# A minibinder against an Actinoplanes winged helix-turn-helix regulator

Target, a winged helix-turn-helix transcriptional regulator from Actinoplanes (possibly one domain of it): MHDVRVVTEPPTRAIAAISGRWVLQILWVVLHSGGMRFTEIQRRIPGISPPMLSGRLRRLEEDGLLTRVQHAGAPPRVEYSPTPLAEQLRPLLDELGRWSRDHFDPPPGG

Starting binder, 93 residues: MTKEKLDKAISKLSEKEQEEAKRIFEYMKNTIGGPPEEAMEDLKKGYQVYKGEDAEELSEEEKKSYYYFYKDFSDNLTKEQKKVLIKIIKLLA

In silico complex, binder last:
Amino acid sequence: MHDVRVVTEPPTRAIAAISGRWVLQILWVVLHSGGMRFTEIQRRIPGISPPMLSGRLRRLEEDGLLTRVQHAGAPPRVEYSPTPLAEQLRPLLDELGRWSRDHFDPPPGG
Amino acid sequence: MTKEKLDKAISKLSEKEQEEAKRIFEYMKNTIGGPPEEAMEDLKKGYQVYKGEDAEELSEEEKKSYYYFYKDFSDNLTKEQKKVLIKIIKLLA
Repeated sequence: MHDVRVVTEPPTRAIAAISGRWVLQILWVVLHSGGMRFTEIQRRIPGISPPMLSGRLRRLEEDGLLTRVQHAGAPPRVEYSPTPLAEQLRPLLDELGRWSRDHFDPPPGG
Repeated sequence: MTKEKLDKAISKLSEKEQEEAKRIFEYMKNTIGGPPEEAMEDLKKGYQVYKGEDAEELSEEEKKSYYYFYKDFSDNLTKEQKKVLIKIIKLLA
């Protein structure tokens, strides 16, 4: 009975980590590009404001899904890269992308 | 905020401070997209949150967003540039 609860309950902590507005889009962009600068991420996500992106990036860093890398320079260059934990999400995101394409954007004629 | 209001604030700076402001705006252009007056409005709000001013109209999530927007931007400036940024923000108040 009690072990069945764990199997049947939604994975609330995982869902909370990836379900905030823009979170999956940011993870998608960074996982498919390698290290990215703030403005590069912003450009790939139309409609996200700079403060919102800042907050989302910090949350993802806190959750262990992104790492913020500062390269020396004047001014310093900052890039965001996926962590090994986030790389484990890549197959899930790839499957979501495939499902979305097959369902919403099927190939013409075929 | 308008470009005119931002230009007016910058015009009140010394020539030395205006040179540092140019460097701040080059950095802004390379790190934040969009018009500089919009970025400055967001940085002004972020500075208010960062220094602990009451922002009752903002949710806790919004406060965190503005806080880190300001902090992440300002942490990469030199000491002199940070002073100039804050002076611009105060002139826009």

The site spans helical, strand and loop residues of the target. Helices supply a largely nonpolar patch at F38, P50, P51 and S54, along with the charged R56, R58 and E62. Strands carry R68, Q70 and V78, and a loop presents P75 and P76. The starting binder meets this surface mainly with helix 4, joined by residues of helices 2 and 3.

All structures and binding outcomes here come from computation, not measurement. Each variant is compared with the parent sequence, meaning the best design up to that point.

## Contacts with the target's prolines and E62

Y27T, in binder helix 2, makes predicted binding stronger. The small threonine rests against target P75 just as the tyrosine does, while binder I32 shifts from target P50 to F38. Removing the bulky ring may let helix 2 settle into a better position. T27 joins the parent sequence.

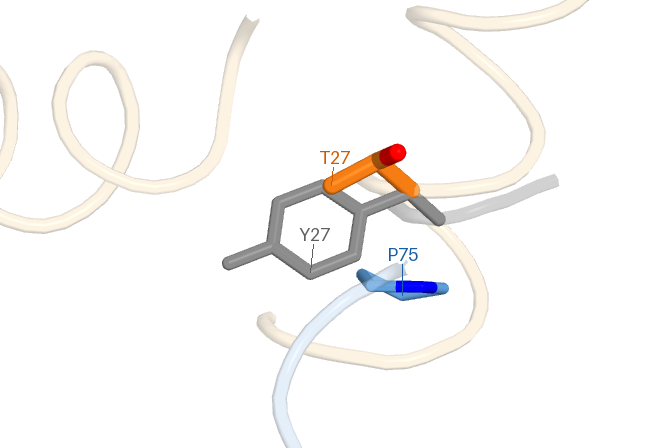
Y27T beside target P75, with the old side chain in gray, the new one in orange and target residues in blue. Dashes in these pictures mark polar contacts in a single prediction; the text goes by what most predictions agree on, which may be fewer bonds.

With Y66W, in helix 4, the predicted effect is strongly negative. Binder Y66 lies against target P51, a common pairing of an aromatic ring with proline. The tryptophan variant cannot be placed on the target with confidence, so its contacts are unknown. The larger ring may simply not fit, and Y66 stays.

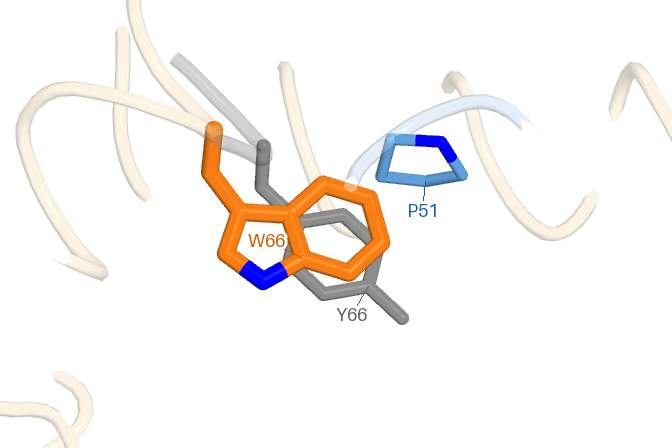
Y66W near target P51, with the variant overlaid on the earlier design's pose.

Predicted binding is stronger with K64R, also in helix 4. Both lysine and arginine form a salt bridge with target E62, but arginine's broad guanidinium group may engage the carboxylate more effectively. Elsewhere, binder T27 gains contact with target P76. The mutation is carried forward, making the parent sequence Y27T+K64R.

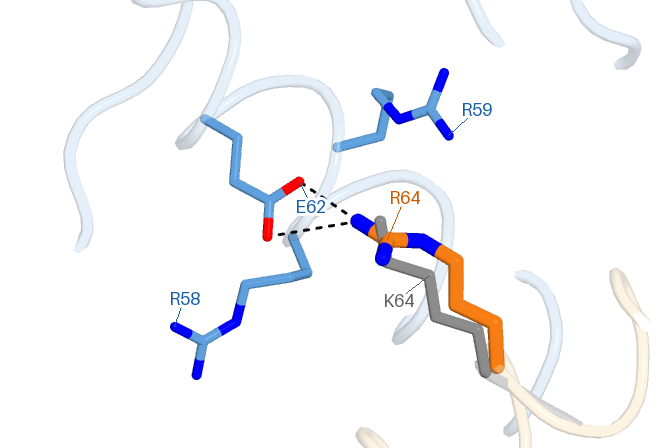
K64R with target R58, R59 and E62.

## Around target F38, P50 and P51

D42Y, in binder helix 3, has a negative predicted effect. The aspartate sits against target P51, and the tyrosine reaches both P50 and P51. The added contact brings no benefit, and the contacts alone do not explain why. The parent sequence keeps D42.

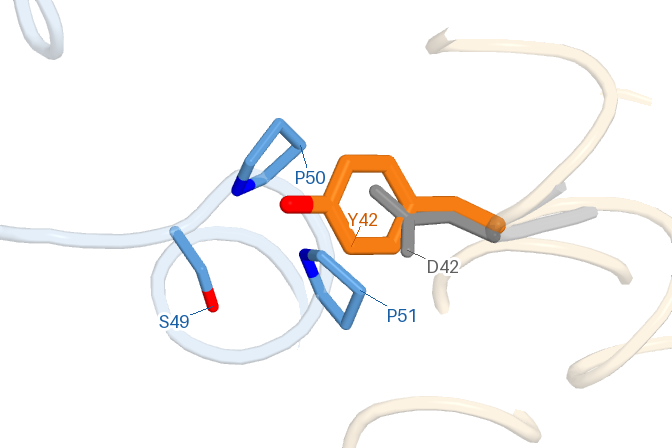
D42Y with target S49, P50 and P51.

For I32H, in helix 2, predicted binding is much weaker. Histidine still touches target F38, as isoleucine does. A flat, polar imidazole is probably a poor substitute for a branched hydrocarbon against this phenyl ring, and the mutation is dropped.

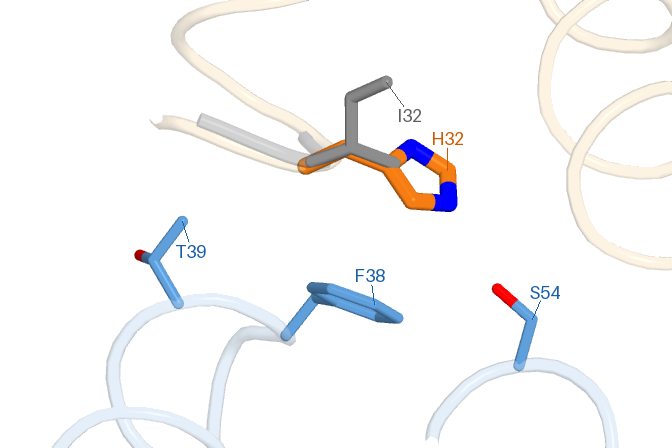
I32H with target F38, T39 and S54.

F69I gives much weaker predicted binding. From helix 4, binder F69 covers target P50, P51 and S54, whereas the isoleucine variant yields no reliable model of the complex. This suggests that the broad aromatic face helps anchor the binder. F69 is retained.

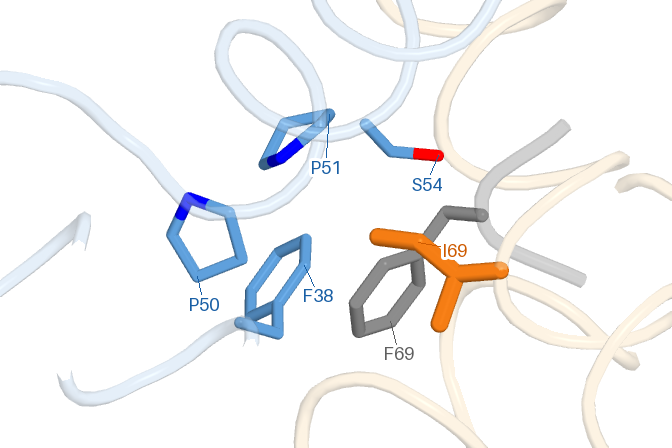
F69I with target F38, P50, P51 and S54.

## Binder helix 2 and the bridge to target R58

The predicted effect of T27E is strongly negative. Binder T27 nestles against target P76, while the glutamate only grazes P75. Binder I32 slips from target F38 back to P50, and binder N76 loses its own contact with target P76. A long, charged side chain has little to gain from these prolines and seems to unsettle its neighbors. T27 stays.

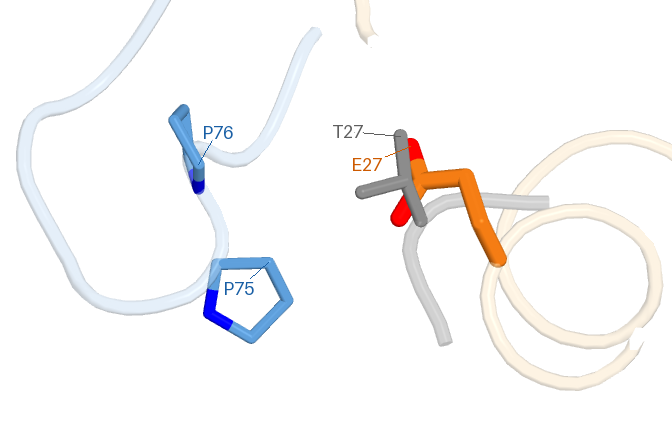
T27E with target P75 and P76.

D72E, in helix 4, leaves predicted binding much weaker. The aspartate forms a salt bridge with target R58 and also lies against target R68. Glutamate keeps the bridge but loses R68. Binder K71 no longer sits close to the like-charged R58, yet that apparent relief does not rescue the variant. The extra methylene probably spoils a fit that depends on length as well as charge, so D72 remains.

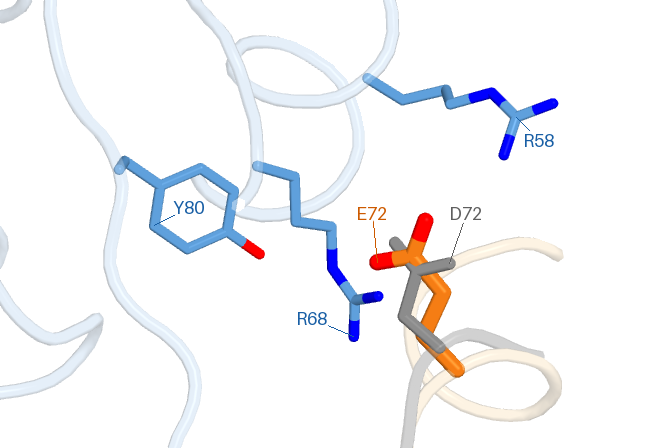
D72E with target R58, R68 and Y80.

Back in helix 2, I32L weakens predicted binding. Leucine maintains the contact with target F38, but binder T27 comes away from target P76. The two isomers are similarly hydrophobic, which points to the position of the branch as the relevant difference. The mutation is not adopted.

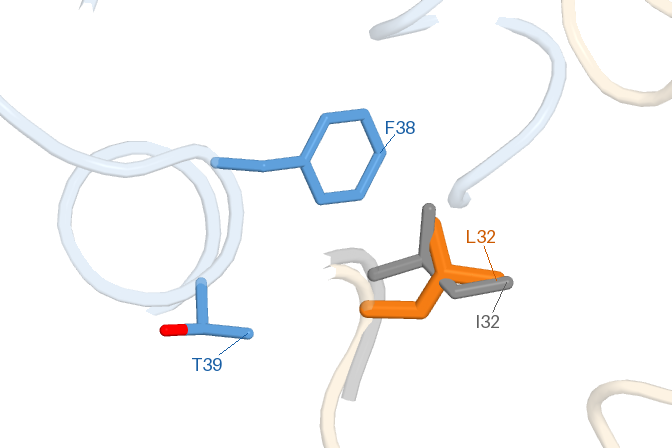
I32L with target F38 and T39.

With I32M, predicted binding is much weaker. The flexible methionine also reaches target F38, while binder T27 moves from target P76 to P75. Since histidine, leucine and methionine all touch F38 and all fall short, contact alone is evidently not enough. The compact, β-branched isoleucine may hold helix 2 in a better position, and it stays.

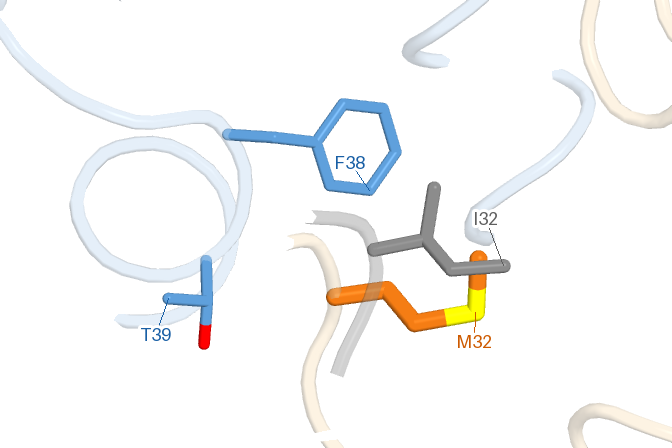
I32M with target F38 and T39.

T27Y restores the starting residue, now alongside R64, and its predicted effect is strongly negative. The tyrosine leans on target P75 in place of threonine's contact with P76, and binder I32 loses target F38. Both tyrosine and glutamate at position 27 thus cost I32 its partner, suggesting that a short side chain here lets the neighboring surfaces meet. The parent sequence is still Y27T+K64R.

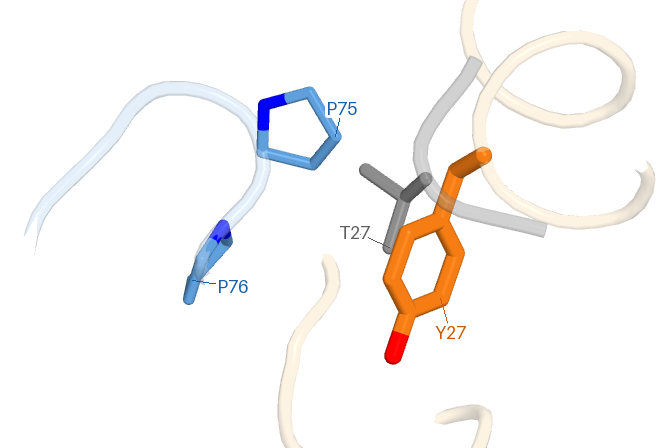
T27Y with target P75 and P76.

## Along binder helix 4

N76L strengthens predicted binding. The binder's asparagine touches target P76 in the loop, whereas leucine lies against the strand residues Q70 and V78. Valine and the aliphatic part of glutamine plausibly offer it a good nonpolar surface. In helix 2, binder N30 also gains a hydrogen bond to the backbone of target P76. The parent sequence becomes Y27T+K64R+N76L.

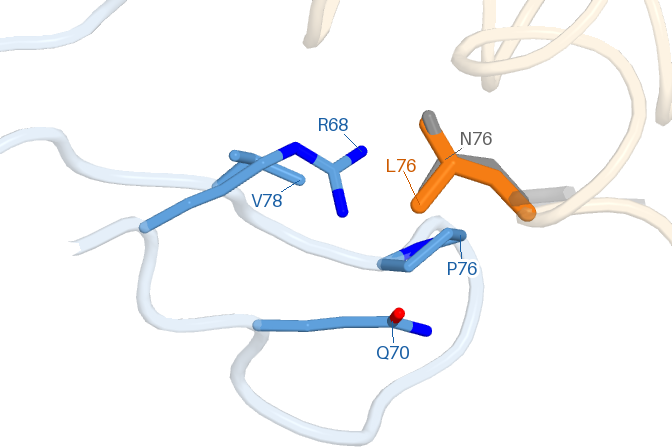
N76L with target R68, Q70, P76 and V78.

Predicted binding is much weaker for F69L. In this parent sequence, binder F69 touches target F38 as well as P50, P51 and S54. Leucine keeps the prolines and the serine but does not reach F38. Binder I32 also leaves F38 for P50, and binder N30 loses its hydrogen bond to the P76 backbone. A new hydrogen bond from binder R64 to the backbone of target G55 does not compensate, and F69 stays.

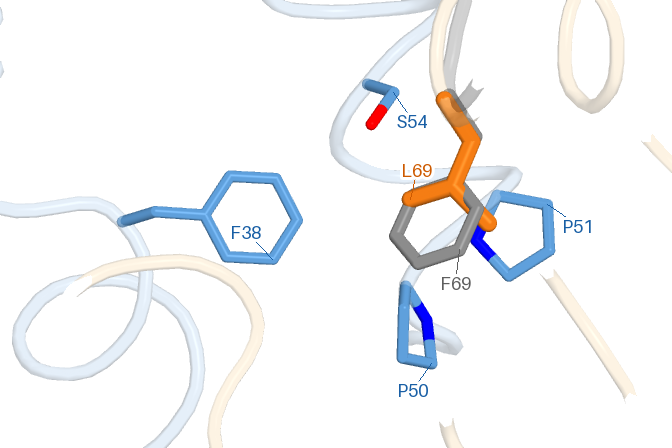
F69L with target F38, P50, P51 and S54.

F69I, now made with L76 present, again has a strongly negative predicted effect. This time the complex can be modelled: isoleucine contacts target P50, P51 and S54, and the backbones of binder residues 68 and 69 hydrogen-bond to S54. As with leucine, however, both position 69 and binder I32 lose target F38, and the N30 bond to P76 disappears. The smaller aliphatic residues seem unable to span the patch as the phenyl ring does, so the parent sequence is unchanged.

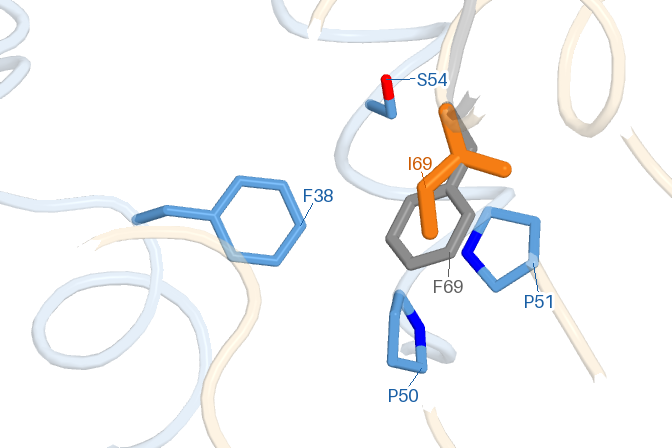
F69I in the L76 background, with target F38, P50, P51 and S54.

E61Q leaves predicted binding about the same. Binder E61 forms a salt bridge with target R56, while the neutral glutamine makes only glancing contact with it. The bridge appears to contribute little, perhaps because water competes for both charges. With no clear gain, E61 is kept.

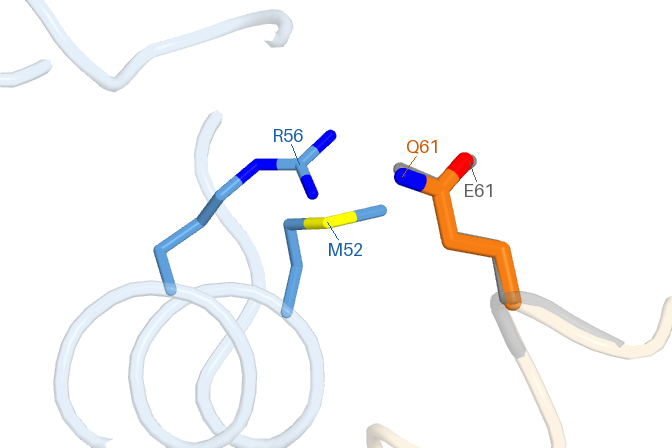
E61Q with target M52 and R56.

For L76E, the predicted effect is strongly negative. Glutamate gives up leucine's contacts with target Q70 and V78, instead forming a salt bridge with target R68 and touching P76. Binder T27 and N30 both lose their contacts with target P76. The new charge pair apparently cannot repay the lost nonpolar packing and loop contacts, and L76 stays.

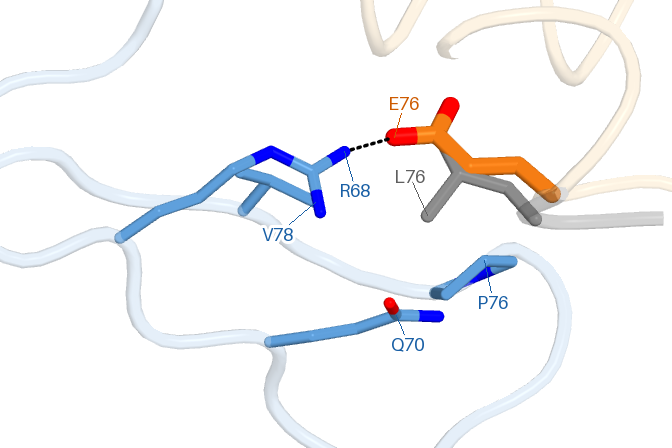
L76E with target R68, Q70, P76 and V78.

## The resulting interface

The best design overall is Y27T+K64R+N76L. Its predicted binding is much stronger than that of the starting binder, and its interface is modelled with confidence.

Final sequence: MTKEKLDKAISKLSEKEQEEAKRIFETMKNTIGGPPEEAMEDLKKGYQVYKGEDAEELSEEEKRSYYYFYKDFSDLLTKEQKKVLIKIIKLLA

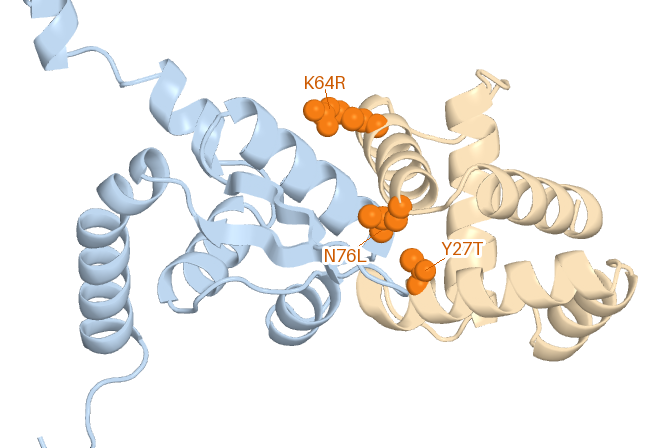
The whole final complex, with the target in pale blue, the binder in pale orange and side chains that differ from the start as orange spheres.

## What the target wants from a binder

The predictions favor closely fitted nonpolar side chains over the target's F38, P50 and P51 patch. Binder position 69 prefers phenylalanine, which spans that patch and S54, and position 32 prefers isoleucine against F38. Around P51, tyrosine does better than tryptophan at 66, and aspartate better than tyrosine at 42.

At the target's loop and strands, the models favor a small threonine at binder position 27 beside P76, and leucine at 76 against Q70 and V78. Binder N30 accompanies these with hydrogen bonds to target R37 and the P76 backbone, although it is not itself tested by mutation.

Among the charged positions, the preferred residues are arginine at 64 for target E62 and the short aspartate at 72 for target R58. The bridge from binder E61 to target R56 looks dispensable.

The predictions argue against glutamate at 27, 72 or 76, added bulk at 27, 42 or 66, smaller aliphatic residues at 69, and even conservative replacements at 32. An extra contact or salt bridge is no guarantee of improvement, especially when it comes at the cost of the fit to target F38 or P76.